# Nanobody replacements against a PspA-associated domain-containing protein

The target, a PspA-associated domain-containing protein: MIVRIFGDQQYRLDDDRHGPLNELDDAVVTAVERGDQAGYRERFDALLAFVRSNGTPLADDELIGSDVLLPPDDLTFDEAGREFNGEGLVPDPADA

The starting nanobody (both chains are numbered sequentially): EVQLVESGGGLVQAGGSLRLSCVASGITISRDMTAWYRQPPGNERDWVATIFGSPSESADSVKGRFTVSRDNAKNTLYLQMNSLEPEDTATYYCWDNKYRIWGQGTLVTVSS

Computed backbone of the complex, before any changes:
């Protein structure tokens, strides 16, 4: 799976990382829905750290399209309420 | 009915310019993370550019030549393509990241 972080770069994640990535995405959605600003910050930071730690960076001249677009590190809690509004950003495995 | 509808594709000479439009119906895209992708003949779909709020970014291969923008009053995403090259020949698709939907695509052919 190919994940692009806005303002950063794209990463290749092995397909067995889809489930853990989706769990982190769901955790962010939960924090946003509860109005938990501190929980949001921790969970969104963890989501991006997971992609950066488990992904292999791809050069921009790689011809592989991004499967997932993620917002930048500095996404505010208010902005997250618009982006993570119940659905998350990582497609469920059944949708992939 | 929820749709994205691309238009503005066609045949253009190398060095030319073209402006693509993507009109959204049934959803409002004004604050969404929205993007353009392209699929060259016989190849996979590639990321081109993303807009999220005011800032935008684009692939290195099109940086400085393509500009993504949005008109919120018209619920429309645009791609301004300048200095077109034959390698830009592709079907261009609009993507809304929040709703995870594609448009039908619009074909751009760049001749030398």
């Amino acid at each position: 799976m190919i994940v692009r972080i806005f303002g950063d770069q794209q990463y290749r994640l092995d397909d067995d990382r889809h489930g853990p990535l989706n769990e982190l995405d769901d955790a962010v959605v939960t924090a946003v829905e509860r109005g938990d600003q501190a929980g949001y910050r921790e969970r969104f930071d963890a989501l991006l750290a997971f992609v950066r730690s488990n992904g292999t960076p791809l050069a921009d001249d790689e011809l592989i399209g991004s499967d997932v677009l993620l917002p930048p590190d500095d996404l505010t809690f208010d902005e997250a309420g618009r982006e993570f509004n119940g659905e998350g950003l990582v497609p469920d495995p059944a949708d992939a | 009915e929820v749709q994205l509808v691309e238009s503005g594709g066609g045949l253009v000479q190398a060095g030319g310019s073209l402006r693509l439009s993507c009109v959204a119906s049934g959803i409002t895209i004004s604050r969404d993370m929205t993007a353009w992708y392209r699929q060259p003949p016989g190849n996979e779909r590639d990321w081109v550019a993303t807009i999220f709020g005011s800032p935008s970014e684009s692939a290195d291969s099109v940086k400085g030549r393509f500009t993504v923008s949005r008109d919120n009053a018209k619920n429309t995403l645009y791609l301004q393509m300048n200095s077109l090259e034959p390698e830009d020949t592709a079907t261009y698709y609009c993507w809304d990241n929040k709703y995870r939907i594609w448009g039908q695509g619009t074909l751009v052919t760049v001749s030398s």

All structures and binding outcomes here were computed, not measured.

## Round 1: F52P

Put simply, F52P was predicted to make the binder stick much less tightly. Phe52, in CDR2, had rested against the target's Phe6, Pro72, Leu75 and Glu83. The variant could not be placed reliably, perhaps because proline is too small for this largely hydrophobic patch and constrains the backbone.

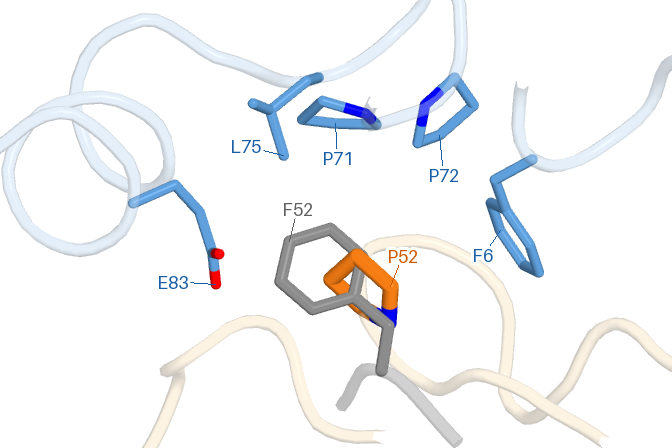
F52P beside target Phe6, Pro72, Leu75 and Glu83, with the old side chain gray, the new one orange and target residues blue. Each close-up shows one of several predicted models, with close polar atoms joined by dashes; the text goes by what most predictions agree on, which may be fewer bonds.

## Round 2: F52V + K98R + R100G

It seemed that F52V + K98R + R100G was unfavorable to predicted binding, and no dependable pose emerged. Besides shrinking Phe52, it changed CDR3's lightly engaged Lys98 and removed Arg100, which had lain against target Pro91 and formed a salt bridge with target Asp95. Their separate costs were unclear.

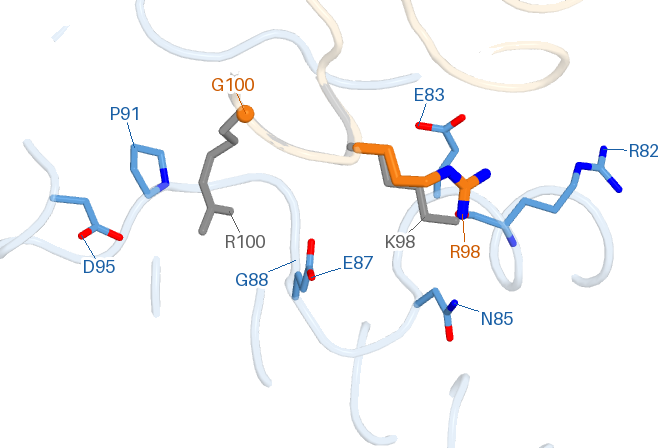
K98R and R100G, overlaid on the earlier pose, near target Arg82, Pro91 and Asp95.

## Round 3: R31N + E57M

Computationally, the binder carrying R31N + E57M bound less well than the working design, with an uncertain pose. Arg31, in CDR1, had leaned on target Arg82. Glu57, in CDR2, had touched target Phe6 and hydrogen-bonded to the backbone of target Gly7. Methionine is a poor substitute for that bond, though either replacement could have been responsible.

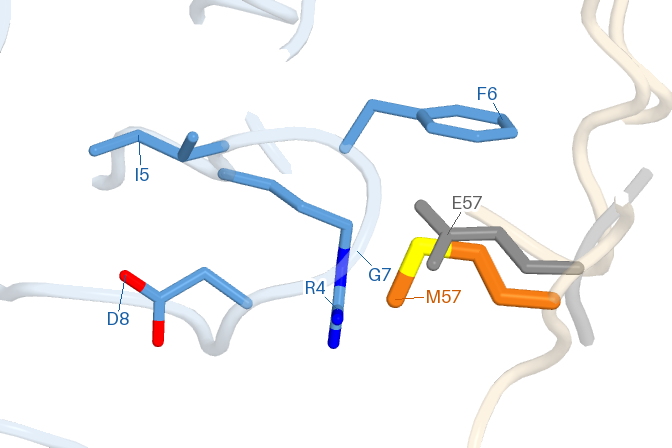
E57M beside target Phe6 and Gly7.

## Round 4: N97I

What N97I did, basically, was reduce predicted binding. Asn97, in CDR3, had both touched target Leu69 and hydrogen-bonded to its backbone. The variant's placement was unresolved, but isoleucine's side chain cannot form hydrogen bonds, so that polar link was the likely loss.

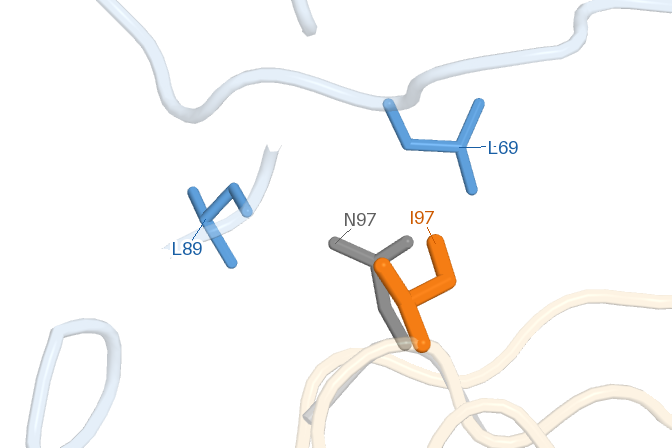
N97I, overlaid on the earlier pose, beside target Leu69 and Leu89.

## Round 5: D32N

Flag on D32N: a possible no-op for predicted affinity. This CDR1 position only grazed target Glu83, with or without its charge. Elsewhere, binder Tyr37 met target Ser66 and binder Lys98 bonded to the backbone of target Arg82, with no net benefit. The starting sequence remained the working design.

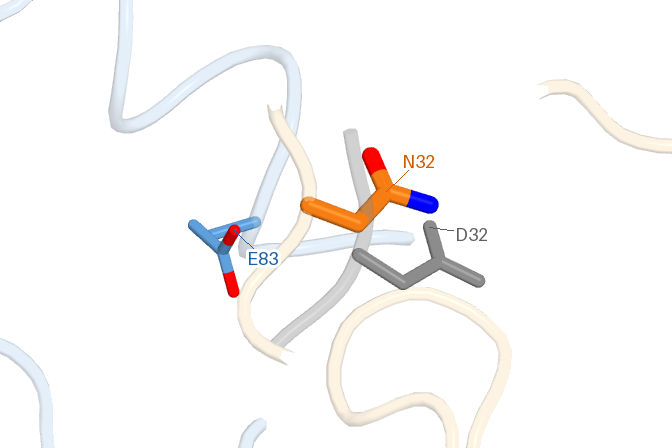
D32N beside target Glu83.

## Round 6: F52K + K98H

The modelled interaction between the target and the F52K + K98H variant suffered, leaving no trustworthy pose. Charged lysine was plausibly a poor match for the hydrophobic patch under Phe52. Lys98 had only skimmed target Arg82, Asn85 and Glu87, but histidine's effect there was not isolated.

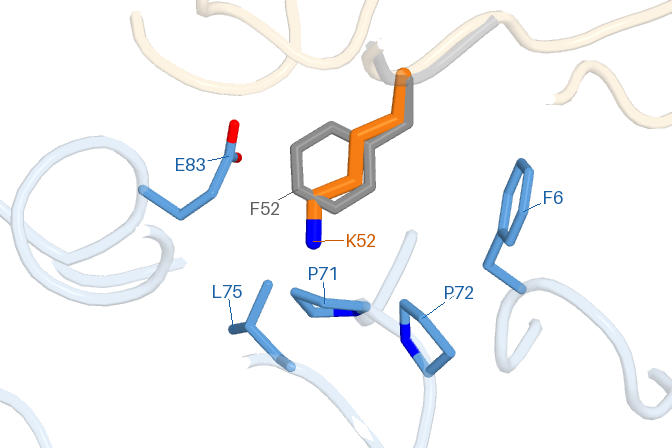
F52K, overlaid on the earlier pose, among target Phe6, Pro72, Leu75 and Glu83.

## Round 7: R31K

Put simply, R31K was predicted to make the binder stick more tightly, and it entered the working design. Arg31 had pressed against target Arg82, positive against positive. Lysine stayed nearby without pressing on it, which may have eased the repulsion, although binder Met33 also lost touch with target Pro71.

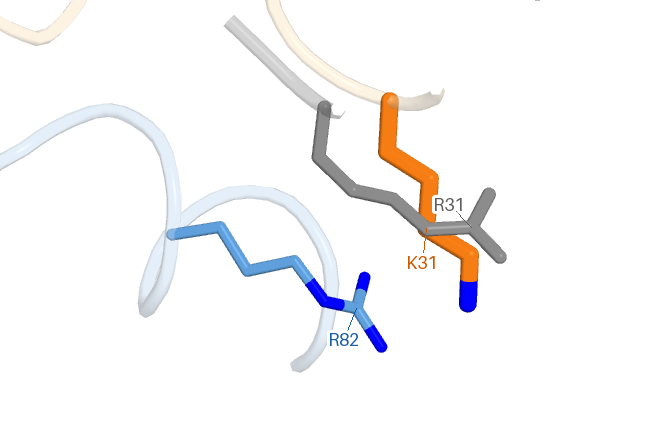
R31K beside target Arg82.

## Round 8: F52I + Y99R

It seemed that F52I + Y99R was inconsequential for predicted binding, and it was not kept. Ile52 retained only target Phe6 from the ring's patch, while Arg99, in CDR3, gave up tyrosine's faint contact with target Asn85. Binder Met33 regained target Pro71 and binder Lys31 no longer sat close to target Arg82, possibly compensating.

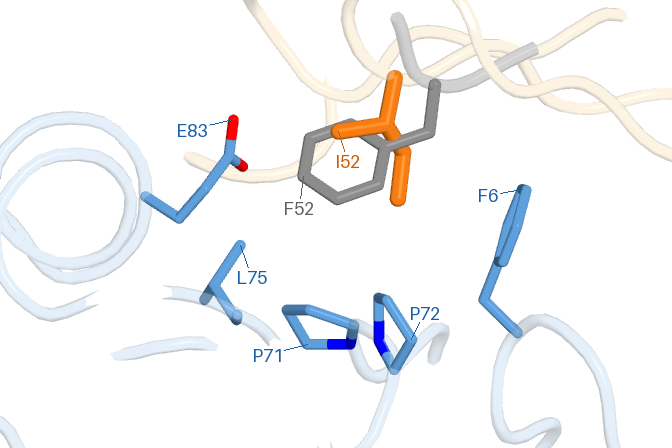
F52I among target Phe6, Pro72, Leu75 and Glu83.

## Round 9: N97D + K98T

Computationally, the binder carrying N97D + K98T bound far less well than the working design and had no settled pose. Aspartate resembles asparagine in shape but cannot normally donate a hydrogen bond, which may have broken the link to target Leu69. Threonine also displaced Lys98, which by then rested on target Arg82.

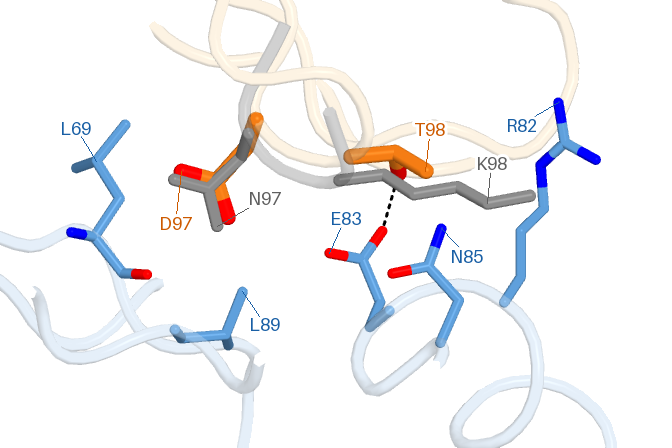
N97D and K98T near target Leu69, Arg82 and Glu83.

## Round 10: E57D + K98G + Y99R

What E57D + K98G + Y99R did, basically, was boost predicted binding, and all three were carried forward. Asp57 preserved glutamate's contacts with target Phe6 and Gly7. Gly98 traded lysine's contact with target Arg82 for a backbone hydrogen bond to target Glu83, while Arg99 merely brushed target Asn85.

Binder Phe52 also reached target Glu79, and binder Met33 recovered target Pro71. Removing a positive charge beside Arg82 may have helped, but no replacement could be credited individually.

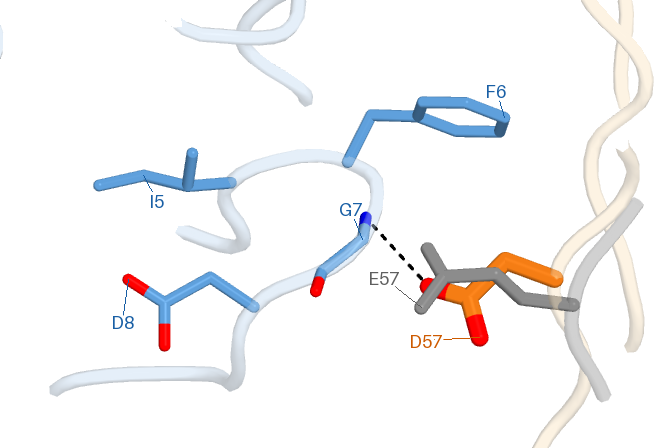
E57D beside target Phe6 and Gly7.

## Round 11: S58D

Flag on S58D: probably no change in predicted affinity, so it was dropped. Ser58, in CDR2, had no lasting contact, whereas aspartate touched target Phe6. The binder's Asp60 also engaged target Phe6 and Gly7, but binder Pro55 and Asp57 let go of Phe6. Contacts were apparently just redistributed.

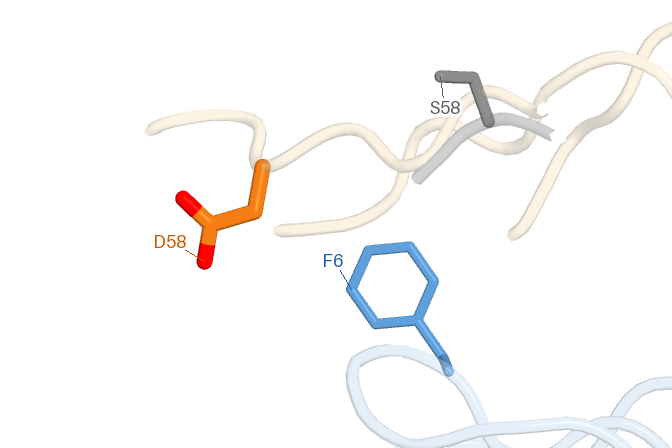
S58D beside target Phe6, with the old binder overlaid on the new pose.

## Round 12: K31V + F52L + N97M

The modelled interaction between the target and the K31V + F52L + N97M variant suffered badly, and its pose was unreliable. Lys31 had been touching target Arg82, Phe52 had covered its usual patch, and Asn97 had been hydrogen-bonding to target Leu69 and Glu83. Disturbing all these sites together left the cause ambiguous.

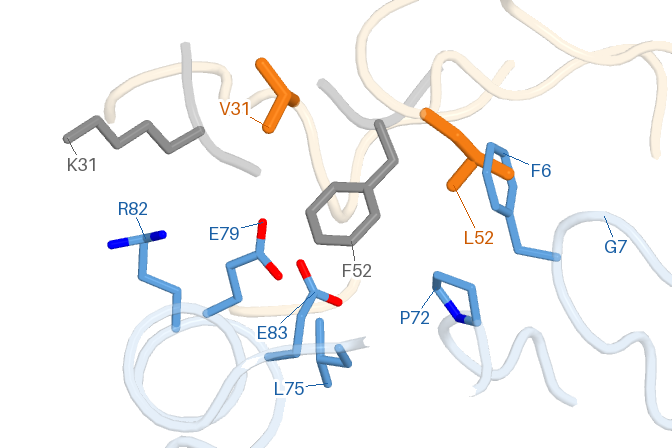
K31V and F52L, overlaid on the earlier pose, near target Phe6, Leu75 and Arg82.

## Round 13: D32Y + D57L + N97L

Put simply, D32Y + D57L + N97L was predicted to make the binder stick far less tightly, with no convincing pose. Tyrosine added bulk where Asp32 had grazed target Arg82 and Glu83. Neither leucine could reproduce the side-chain hydrogen bonds to the target backbone at Gly7 and Leu69, a plausible explanation.

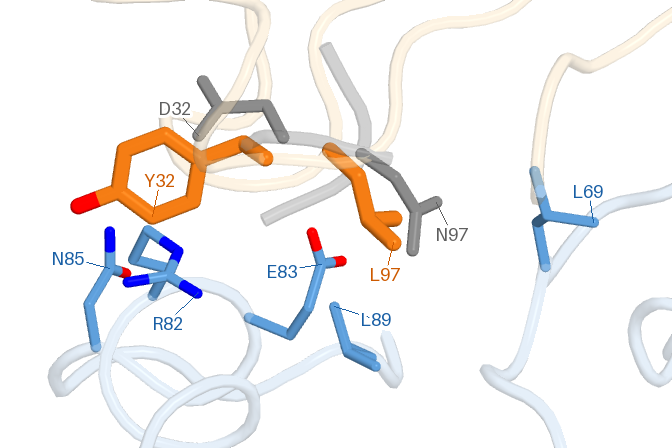
D32Y and N97L, overlaid on the earlier pose, near target Leu69, Arg82 and Glu83.

## Round 14: D32L + S56I

It seemed that D32L + S56I was strongly favorable to predicted binding, and both joined the working design. Leu32 settled against target Arg82, which aspartate had hardly reached, perhaps exploiting the arginine's hydrocarbon stem. Ile56, in CDR2, only grazed target Phe6, as serine had.

Binder Tyr37 and Arg99 gained hydrogen bonds to the target backbone at Ser66 and Arg82, respectively, while binder Arg100 lost one at Leu89. Binder Phe52 regained target Glu83. The contacts pointed toward Leu32, but neither replacement was tested alone.

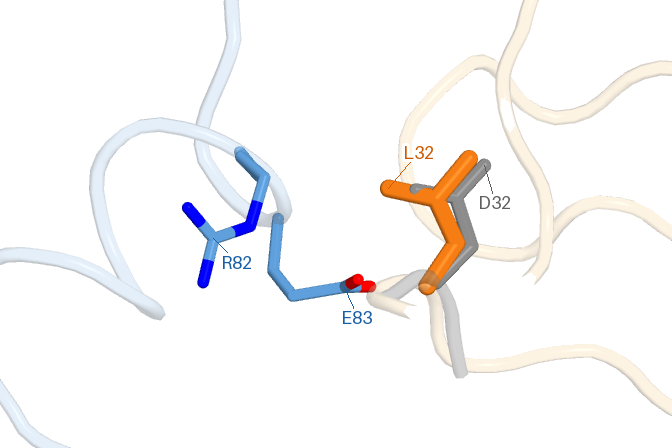
D32L beside target Arg82 and Glu83.

## Round 15: K31G + P55R

Computationally, the binder carrying K31G + P55R bound comparably to the working design, which stayed unchanged. Arg55, in CDR2, kept proline's contact with target Phe6 and added a salt bridge to target Asp74. Gly31 gave up lysine's packing on target Arg82 along with its repulsive charge, and binder Phe52 lost target Glu83. Gains and losses may have cancelled.

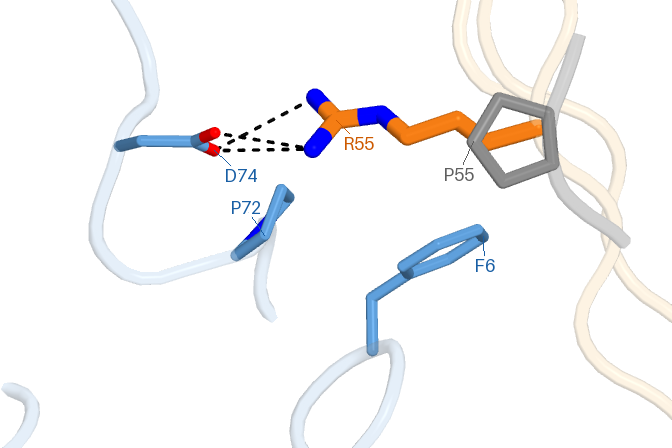
P55R near target Phe6, Pro72 and Asp74.

## Round 16: G98F + R99K

What G98F + R99K did, basically, was sharply reduce predicted binding. Phe98 pressed on target Glu83 and Phe84, where glycine had made only light contact nearby, but Lys99 lost arginine's bond to the backbone of target Arg82. Binder Leu32, Trp47 and Phe52 lost target Arg82, Leu69 and Glu79, respectively. The ring may have shifted the fit, and a new salt bridge from binder Asp57 to target Arg4 did not rescue it.

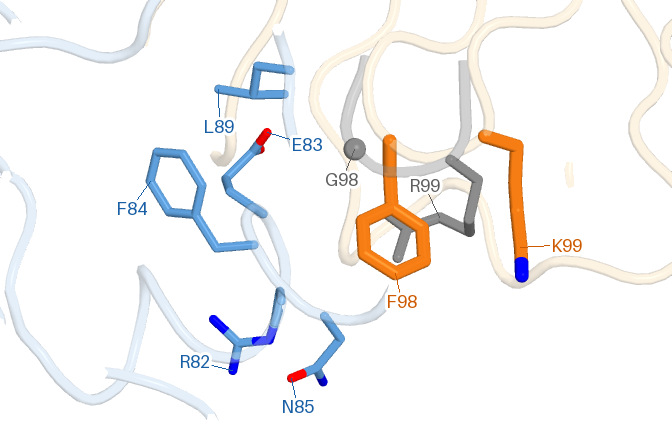
G98F and R99K near target Arg82, Glu83 and Phe84.

## Round 17: F52L + I56D

Flag on F52L + I56D: a possible large loss of predicted affinity, with the pose left in doubt. Leucine probably could not span the ring's patch from target Phe6 to Glu79 and Glu83. Aspartate also put a charge near target Phe6, so the blame could not be divided.

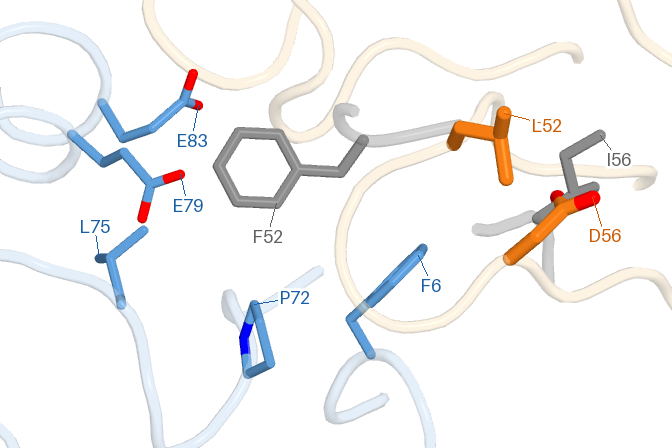
F52L and I56D, overlaid on the earlier pose, near target Phe6, Pro72 and Leu75.

## The final design and what the target wants

The best design came from round 14 and carried R31K + D32L + S56I + E57D + K98G + Y99R: EVQLVESGGGLVQAGGSLRLSCVASGITISKLMTAWYRQPPGNERDWVATIFGSPIDSADSVKGRFTVSRDNAKNTLYLQMNSLEPEDTATYYCWDNGRRIWGQGTLVTVSS

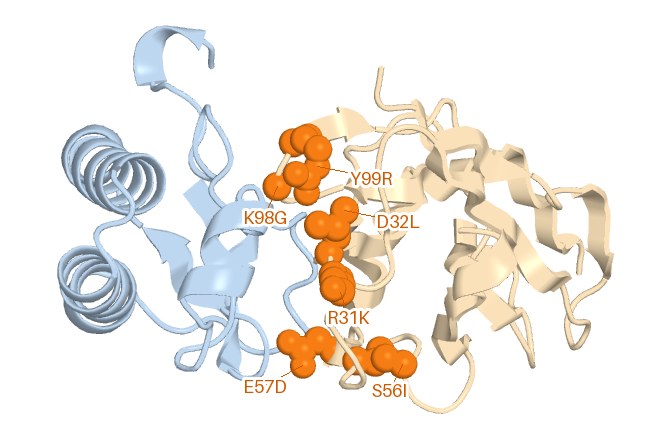
The whole final complex, with the target pale blue, the binder pale orange and side chains that differ from the start as orange spheres.

Its predicted binding was far better than the starting design's, although confidence in the interface was only moderate.

The predictions favored hydrophobic cover over the target's Phe6, Leu69, Leu70, Pro71, Pro72 and Leu75, supplied mainly by binder Phe52 and the never-replaced Met33. An aromatic ring looked safest at position 52, where only isoleucine, paired with Y99R, broke even.

They also favored polar side chains that reach the target's backbone: binder Asn97 for Leu69, Asp57 or Glu57 for Gly7, and Arg99 for Arg82. Near target Arg82 and Glu83, they preferred binder Lys31 over arginine, with Leu32 and Gly98 supported only in combination with other replacements.

The changes to avoid, on these predictions, were proline at binder position 52, any replacement tried for Asn97 and, more tentatively, a hydrophobic residue at 57 or a bulky ring at 98. New contacts brought no predicted gain when established ones were lost in exchange.